# Varying a minibinder against ADP-ribose pyrophosphatase

An arginine on a helix stands out at one end of this site on ADP-ribose pyrophosphatase from Alphaproteobacteria. Elsewhere, the site offers a phenylalanine, a glutamate and stretches of accessible backbone.

Target sequence: MNTARKVLPAVSVAVVRGDTVLLVKRARSPSQGLYAFPGGKVEAGETLEDAARRELMEETGLRAAGFRPLREIHIDGRLDSHPIDYLLTVFGATYAGGEAEASDDAETAAFYTLKEMTLLPLAGSVFAVAEELLGPVQAR

Starting binder, 89 residues: SLAEDAEKLFDELAKEVEPLLSEEQRKQLKEIGEKFREGGGGVWALQSFLSSLDYLENEAVSQLPDEEAKKVIEIFRKYKKKFIAVIYQ

Here is the predicted structure of the unmutated complex.
Amino acid sequence: MNTARKVLPAVSVAVVRGDTVLLVKRARSPSQGLYAFPGGKVEAGETLEDAARRELMEETGLRAAGFRPLREIHIDGRLDSHPIDYLLTVFGATYAGGEAEASDDAETAAFYTLKEMTLLPLAGSVFAVAEELLGPVQAR
Amino acid sequence: SLAEDAEKLFDELAKEVEPLLSEEQRKQLKEIGEKFREGGGGVWALQSFLSSLDYLENEAVSQLPDEEAKKVIEIFRKYKKKFIAVIYQ
């Protein structure tokens, strides 16, 4: 398939604390009501890690350490009626401080176990990433 | 049951979207349905199923020109609302 659409970088970060991972509940359409990792667009002059750290702080007030890329996902902008595609880099990181406080872009910000996540409406690949990070007991 | 309701919605989705999919994507869709049935209908299987559907939608849309992509998006949007209503509300 040939597309001429512009592809811009985006980031998200799965912050692990013990057997839980940080999720935010989206406050705005089109993803309103879905739970996702904190994240957003990469701004001019930022590295991908800098953007992930900034979005984590802006959306949740939390700090994390040990940022490392887990996945790259191409997102077709037409899924959200946008002319721009995103190449999403999903980071993993470990909780390093702060108290979760949701921003204007999120209704809630809290840590959830995999079991709790089975009861939530999750965005995209969130469950698969969380499973990889928090996975079965044998994998620890 | 929740699993039976989700399976019925999947069958309806598959029937509507198959004409817009490639042969490879139809195979992927069939595999998603089979894996869901094998998972026994628990909430864990349901989350894996929904994640697989989102992946397939993105892949299908990315390979289609605008007119067909819009149809796929509209079909998935319709059934995602129904899945959410059955599963999470």
């Amino acid at each position: 398939m040939n597309t001429a659409r512009k592809v811009l970088p985006a980031v998200s970060v799965a912050v692990v604390r013990g057997d839980t991972v940080l999720l935010v509940k989206r406050a705005r359409s089109p993803s309103q009501g879905l739970y996702a990792f904190p994240g957003g667009k990469v701004e001019a002059g930022e590295t991908l890690e800098d953007a992930a750290r900034r979005e984590l702080m802006e959306e949740t007030g939390l700090r994390a350490a040990g940022f490392r890329p887990l996945r790259e996902i191409h997102i077709d902008g037409r899924l959200d009626s946008h002319p721009i595609d995103y190449l999403l880099t999903v980071f993993g990181a470990t909780y390093a401080g702060g108290e979760a406080e949701a921003s204007d872009d999120a209704e809630t910000a809290a840590f959830y176990t995999l079991k709790e996540m089975t009861l939530l409406p999750l965005a995209g690949s969130v469950f698969a990433v969380a499973e990889e990070l928090l996975g079965p007991v044998q994998a620890r | 049951s929740l699993a039976e309701d989700a399976e019925k919605l999947f069958d309806e989705l598959a029937k509507e979207v198959e004409p817009l999919l490639s042969e490879e994507q139809r195979k992927q869709l069939k595999e998603i349905g089979e894996k869901f049935r094998e998972g026994g209908g628990g909430v864990w299987a349901l989350q894996s199923f929904l994640s697989s559907l989102d992946y397939l939608e993105n892949e299908a849309v990315s390979q289609l020109p605008d007119e067909e992509a819009k149809k796929v998006i509209e079909i998935f949007r319709k059934y995602k609302k129904k899945f959410i209503a059955v599963i999470y509300q």

None of these binders has been made or tested, so all structures and binding effects are predictions. Each variant is compared with the parent, the best design up to that point, and an edit is carried forward only where stated.

## 1. Q47L

Q: Binder Q47, on helix 3, hydrogen-bonds to the backbone of target M117, T118 and L120 and rests against T118, L122 and F127. What does Q47L do?

A: It is predicted to weaken binding greatly, and no reliable bound structure emerges. Leucine is similar in size but has no amide, so the lost hydrogen bonds are the likely cause.

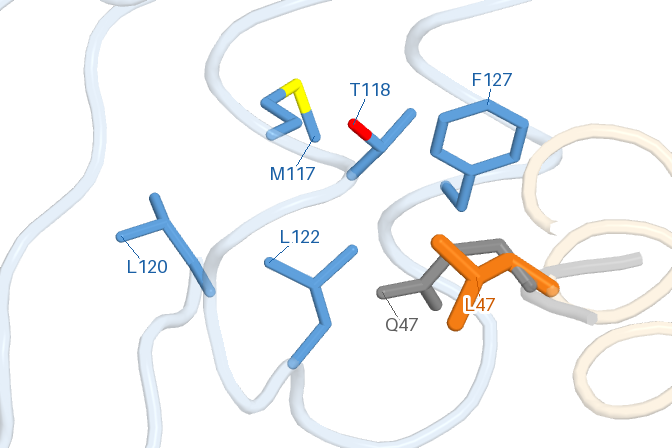
Q47L near target M117, T118, L120, L122 and F127, with the old side chain gray, the new one orange and target residues blue. Throughout, dashed lines are the polar contacts of just the one model drawn; a bond that most other predictions lack is treated as absent in the text.

## 2. L64P

Q: The backbone of binder loop residue L64 hydrogen-bonds to target R78. How does L64P fare?

A: The calculation strongly disfavors it and leaves the binder's placement uncertain. Proline restricts backbone geometry and may bend the loop away from the arginine.

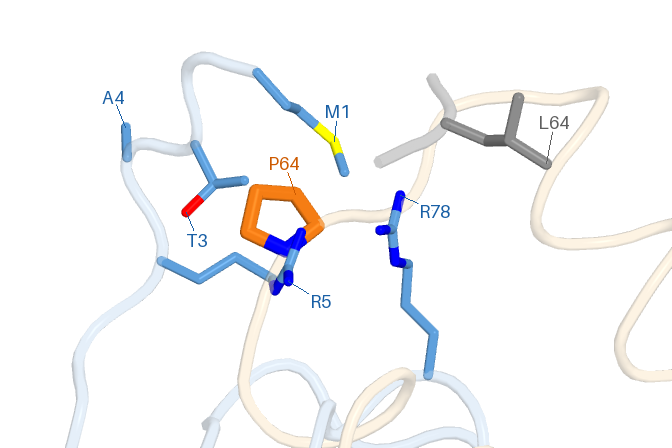
L64P laid onto the parent's pose, with target M1, T3, A4, R5 and R78.

## 3. Q47F

Q: Q47F puts an aromatic ring where the binder's glutamine bonds to the backbone of target M117, T118 and L120. What follows?

A: Predicted affinity is lower, with no dependable model of the complex. Like leucine, phenylalanine cannot supply those hydrogen bonds, and extra nonpolar surface apparently does not compensate.

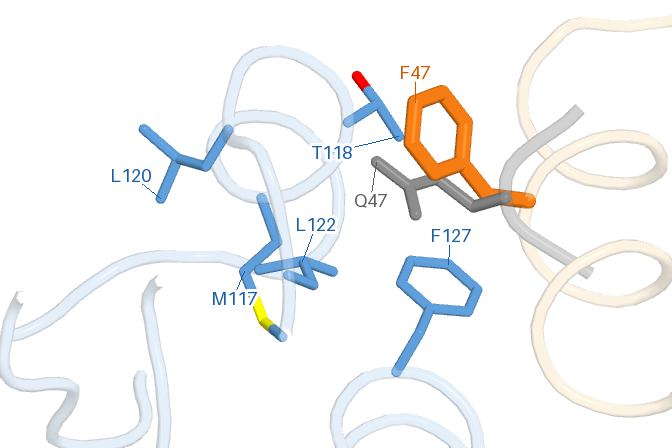
Q47F beside target M117, T118, L120, L122 and F127.

## 4. D66Q

Q: Binder D66, on helix 4, forms a salt bridge with target R78. What is the effect of D66Q?

A: The variant is a far poorer predicted binder and cannot be placed with confidence. Glutamine is polar but neutral, which suggests that the negative charge matters here.

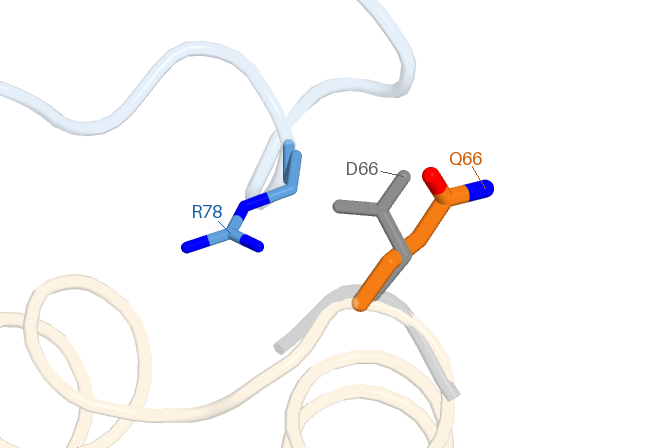
D66Q superimposed on the parent's pose, with target R78.

## 5. V61E

Q: Binder V61, on helix 3, lies against target D76, R78 and L79, and its backbone hydrogen-bonds to R78. How does V61E compare?

A: It underperforms badly in silico, and its binding mode is unresolved. Glutamate could in principle pair with the arginine, but it probably brings charge into a snug spot too near target D76.

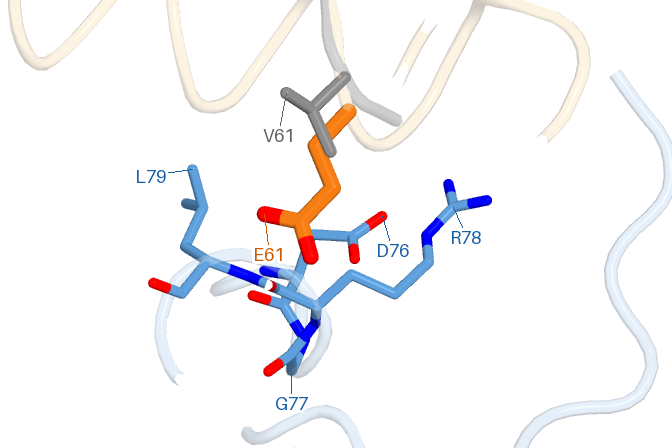
V61E overlaid on the parent's pose, with target D76, G77, R78 and L79.

## 6. I73M

Q: From helix 4, binder I73 presses against target R78 and L79. What happens with I73M?

A: Predicted affinity is much lower, and no trustworthy complex results. Both residues are hydrophobic, so shape may be the issue: flexible methionine might support this patch less well than branched isoleucine.

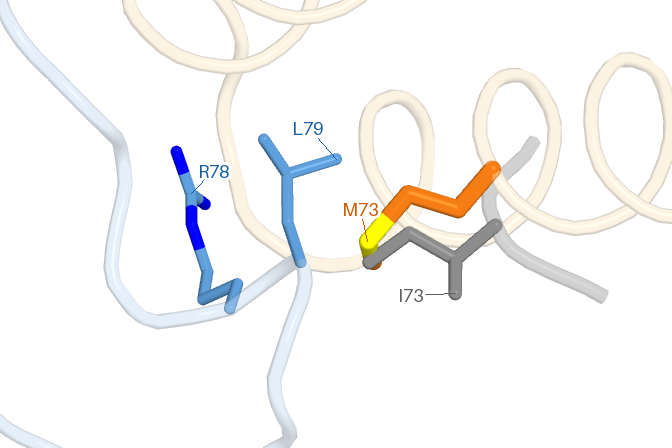
I73M next to target R78 and L79.

## 7. N58H

Q: Binder N58, on helix 3, hydrogen-bonds to the backbone of target H74 and D76 and touches L79. Does N58H make a difference?

A: Predicted binding is about the same, and the parent stays. Histidine keeps the contact with target L79 but not the hydrogen bonds, and binder Q47 loses its bond to target M117. The contacts do not explain why these losses are tolerated.

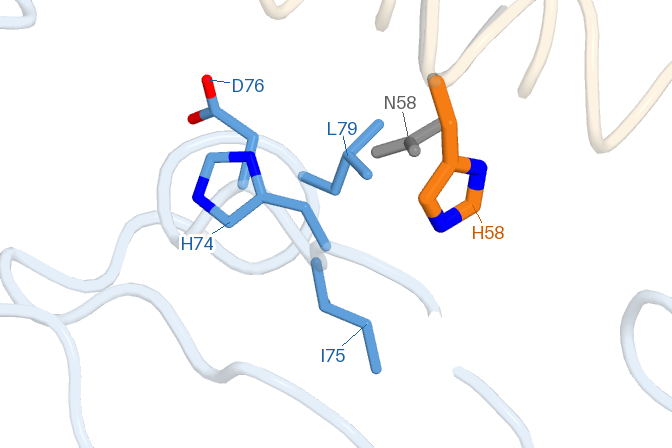
N58H with target H74, I75, D76 and L79.

## 8. S48R

Q: Binder S48, on helix 3, only grazes target F127 and E131. What comes of S48R?

A: The calculation strongly favors it, and it becomes the parent. The arginine lies against both residues and forms a salt bridge with target E131, while binder W44 trades its packing against E131 for target K115. Length and positive charge probably let arginine span a gap that serine leaves open.

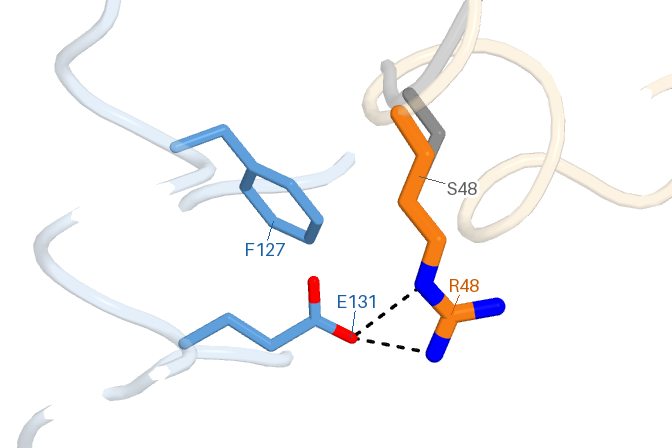
S48R beside target F127 and E131.

## 9. F49M

Q: Binder F49, also on helix 3, makes no lasting contact with the target. How does F49M perform?

A: It is predicted to strengthen binding and joins S48R in the parent. Methionine has no steady target contact either, so the contacts offer no explanation. A change in the binder's own packing is one possibility.

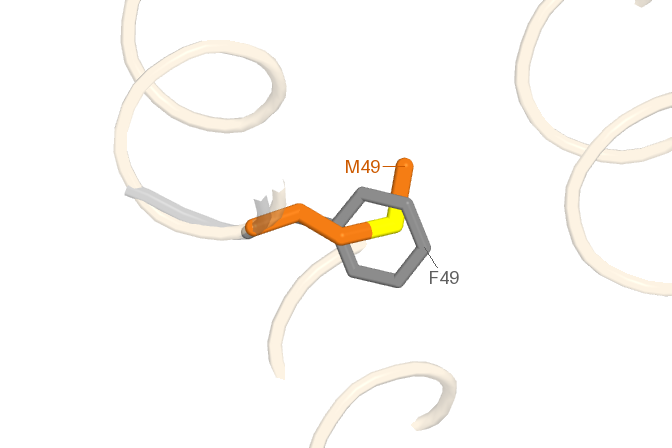
F49M, with no target residue close enough to be drawn.

## 10. Y55E

Q: Binder Y55, on helix 3, has no consistent partner on the target. What does Y55E change?

A: Predicted affinity hardly moves, and the edit is not kept. The glutamate and binder S51 both touch target S125, and binder S51 and R77 gain hydrogen bonds to the backbone of target A128 and L79, respectively. The cost of partly burying a charge may offset these additions.

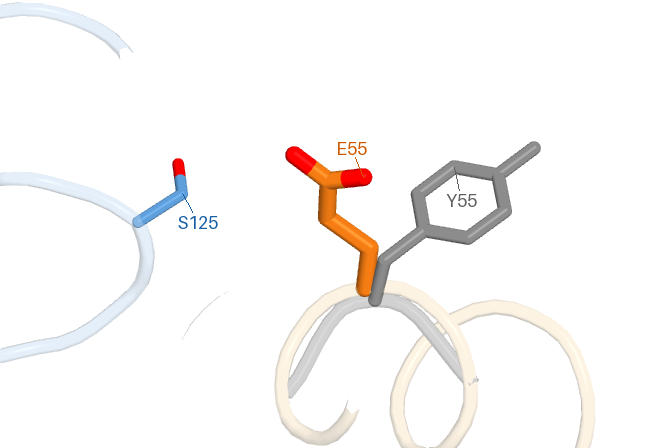
Y55E near target S125.

## 11. D66G

Q: D66G removes the binder side chain that forms the salt bridge with target R78. What is the result?

A: This variant is a poorer predicted binder. Glycine scarcely reaches the arginine. As with D66Q, the missing charge pair is the likely reason.

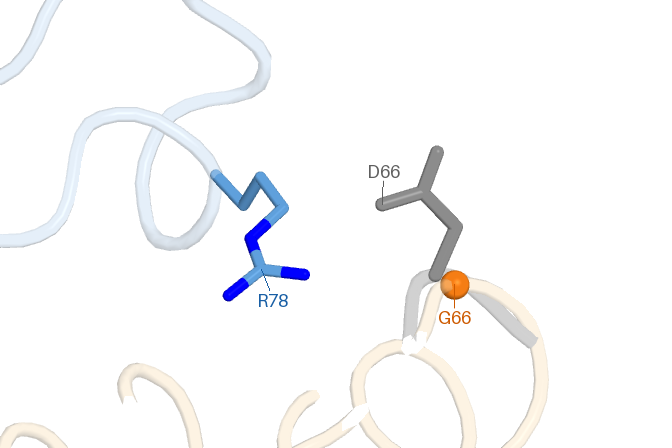
D66G alongside target R78.

## 12. R77Q

Q: Binder R77, on helix 4, just brushes target L79. Where does R77Q rank?

A: It is roughly level with the parent in silico and is not carried forward. Glutamine makes no persistent target contact, and the arginine seems to contribute little that could be lost.

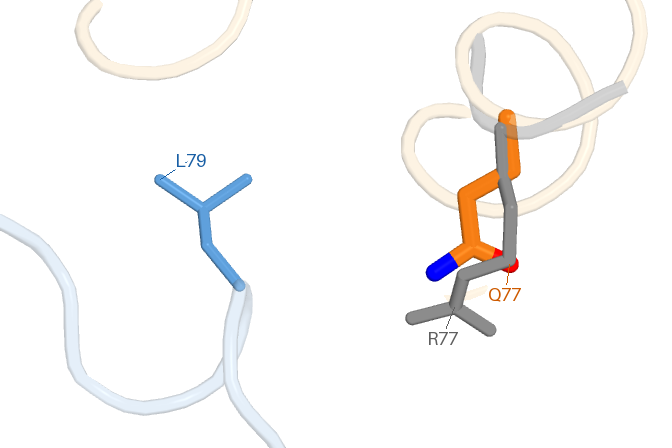
R77Q with target L79.

## 13. R48T

Q: Binder R48 lies against target F127 and pairs with E131. How does R48T fare?

A: It is disfavored by the calculation. Threonine makes only glancing contact with either residue. Binder W44 gains a hydrogen bond to target E131 but leaves K115, and binder I84 loses contact with target P121. Like serine, threonine appears to lack the reach and charge that suit this position.

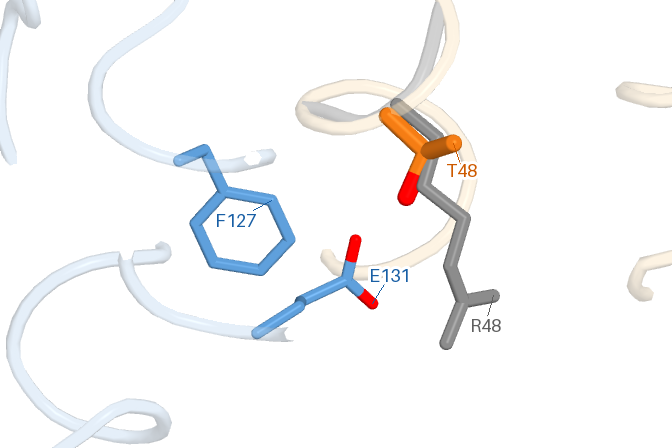
R48T next to target F127 and E131.

## 14. Q47G

Q: In the current parent, binder Q47 bonds to the backbone of target M117, T118 and L120 and touches T118 and F127. What does Q47G do?

A: Predicted affinity is far lower, with no well-defined bound arrangement. Glycine has no side chain for bonding or packing, and it may also loosen the helix.

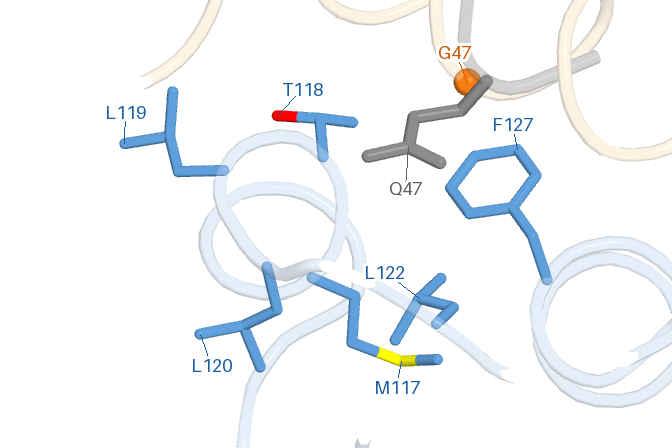
Q47G among target M117, T118, L119, L120, L122 and F127.

## 15. Q47F

Q: With S48R and F49M present, what happens when Q47F replaces that same backbone-bonding glutamine?

A: The variant underperforms by a wide margin in silico, and its position on the target is unclear. The salt bridge from binder R48 apparently cannot make up for the missing amide.

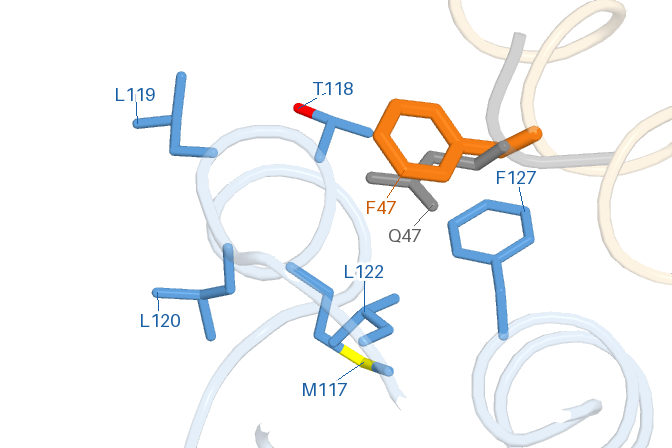
Q47F with target M117, T118, L119, L120, L122 and F127.

## 16. Y88Q

Q: In the parent, binder Y88, near the end of helix 4, rests on target P121. What is the effect of Y88Q?

A: Predicted affinity is higher, and the variant becomes the parent. Glutamine only skims target L119 and P121, while binder S51 gains a hydrogen bond to the backbone of target A128. Removing the bulky ring may let helix 3 settle better, though the local contacts do not account for the gain.

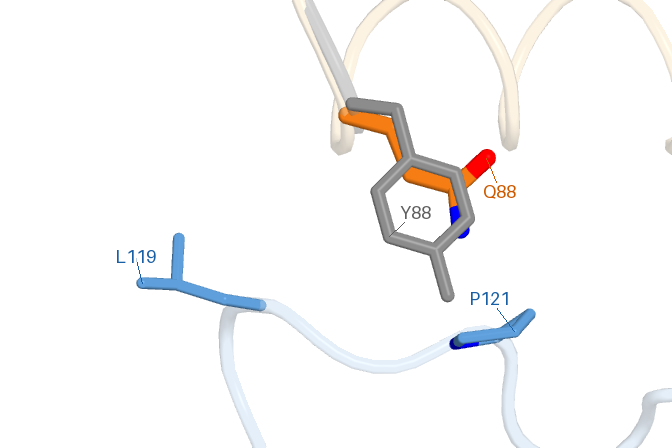
Y88Q near target L119 and P121.

## 17. S51P

Q: Binder S51, on helix 3, now hydrogen-bonds to the backbone of target A128. How does S51P compare?

A: The calculation has no clear preference, so serine stays. Proline sits against target A128, and binder V61 gains packing against target R78. These contacts may balance the lost hydrogen bond and proline's usual cost in a helix.

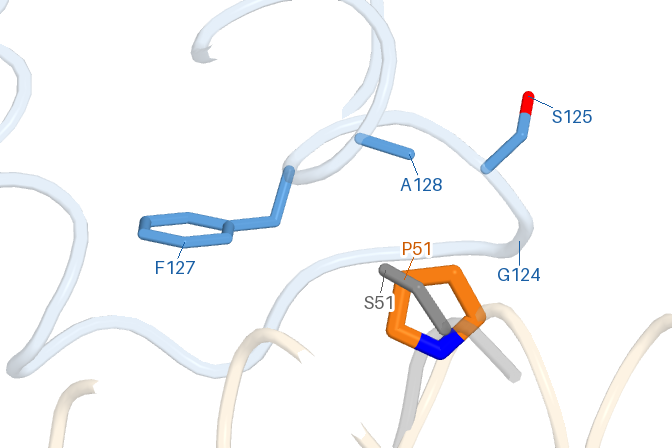
S51P beside target G124, S125, F127 and A128.

## The overall best and what the target wants

The best design carries S48R, F49M and Y88Q. It is a far better predicted binder than the start, and its interface is modelled with confidence.

Final sequence: SLAEDAEKLFDELAKEVEPLLSEEQRKQLKEIGEKFREGGGGVWALQRMLSSLDYLENEAVSQLPDEEAKKVIEIFRKYKKKFIAVIQQ

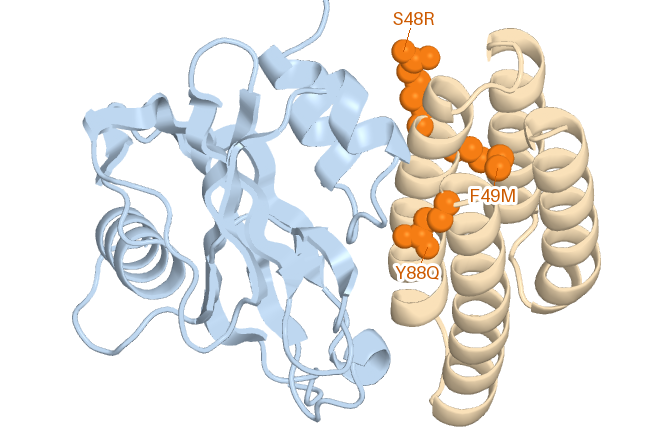
The whole final complex, with the target pale blue, the binder pale orange and side chains that differ from the start as orange spheres.

The predictions favor a binder that holds two patches. At the first, they prefer glutamine at binder position 47, hydrogen-bonding to the backbone of target M117, T118 and L120, and a long, positive side chain at 48, where arginine meets target F127 and E131. Binder V43, W44, I84 and I87 add nonpolar packing nearby, though no variant tests them.

At the second patch, around target R78 and L79, the predictions favor negatively charged aspartate at binder position 66, branched hydrophobic residues at 61 and 73, and a loop backbone at 64 that can bond to the arginine. Methionine at binder position 49 and glutamine at 88 are preferred to the starting aromatics, for less clear reasons, while 51, 55, 58 and 77 each tolerate the one edit tried.

The calculations argue against replacing binder Q47 with a hydrophobic residue or glycine, removing the charge at 66, using a short neutral residue at 48, or placing glutamate at 61, proline at 64 or methionine at 73.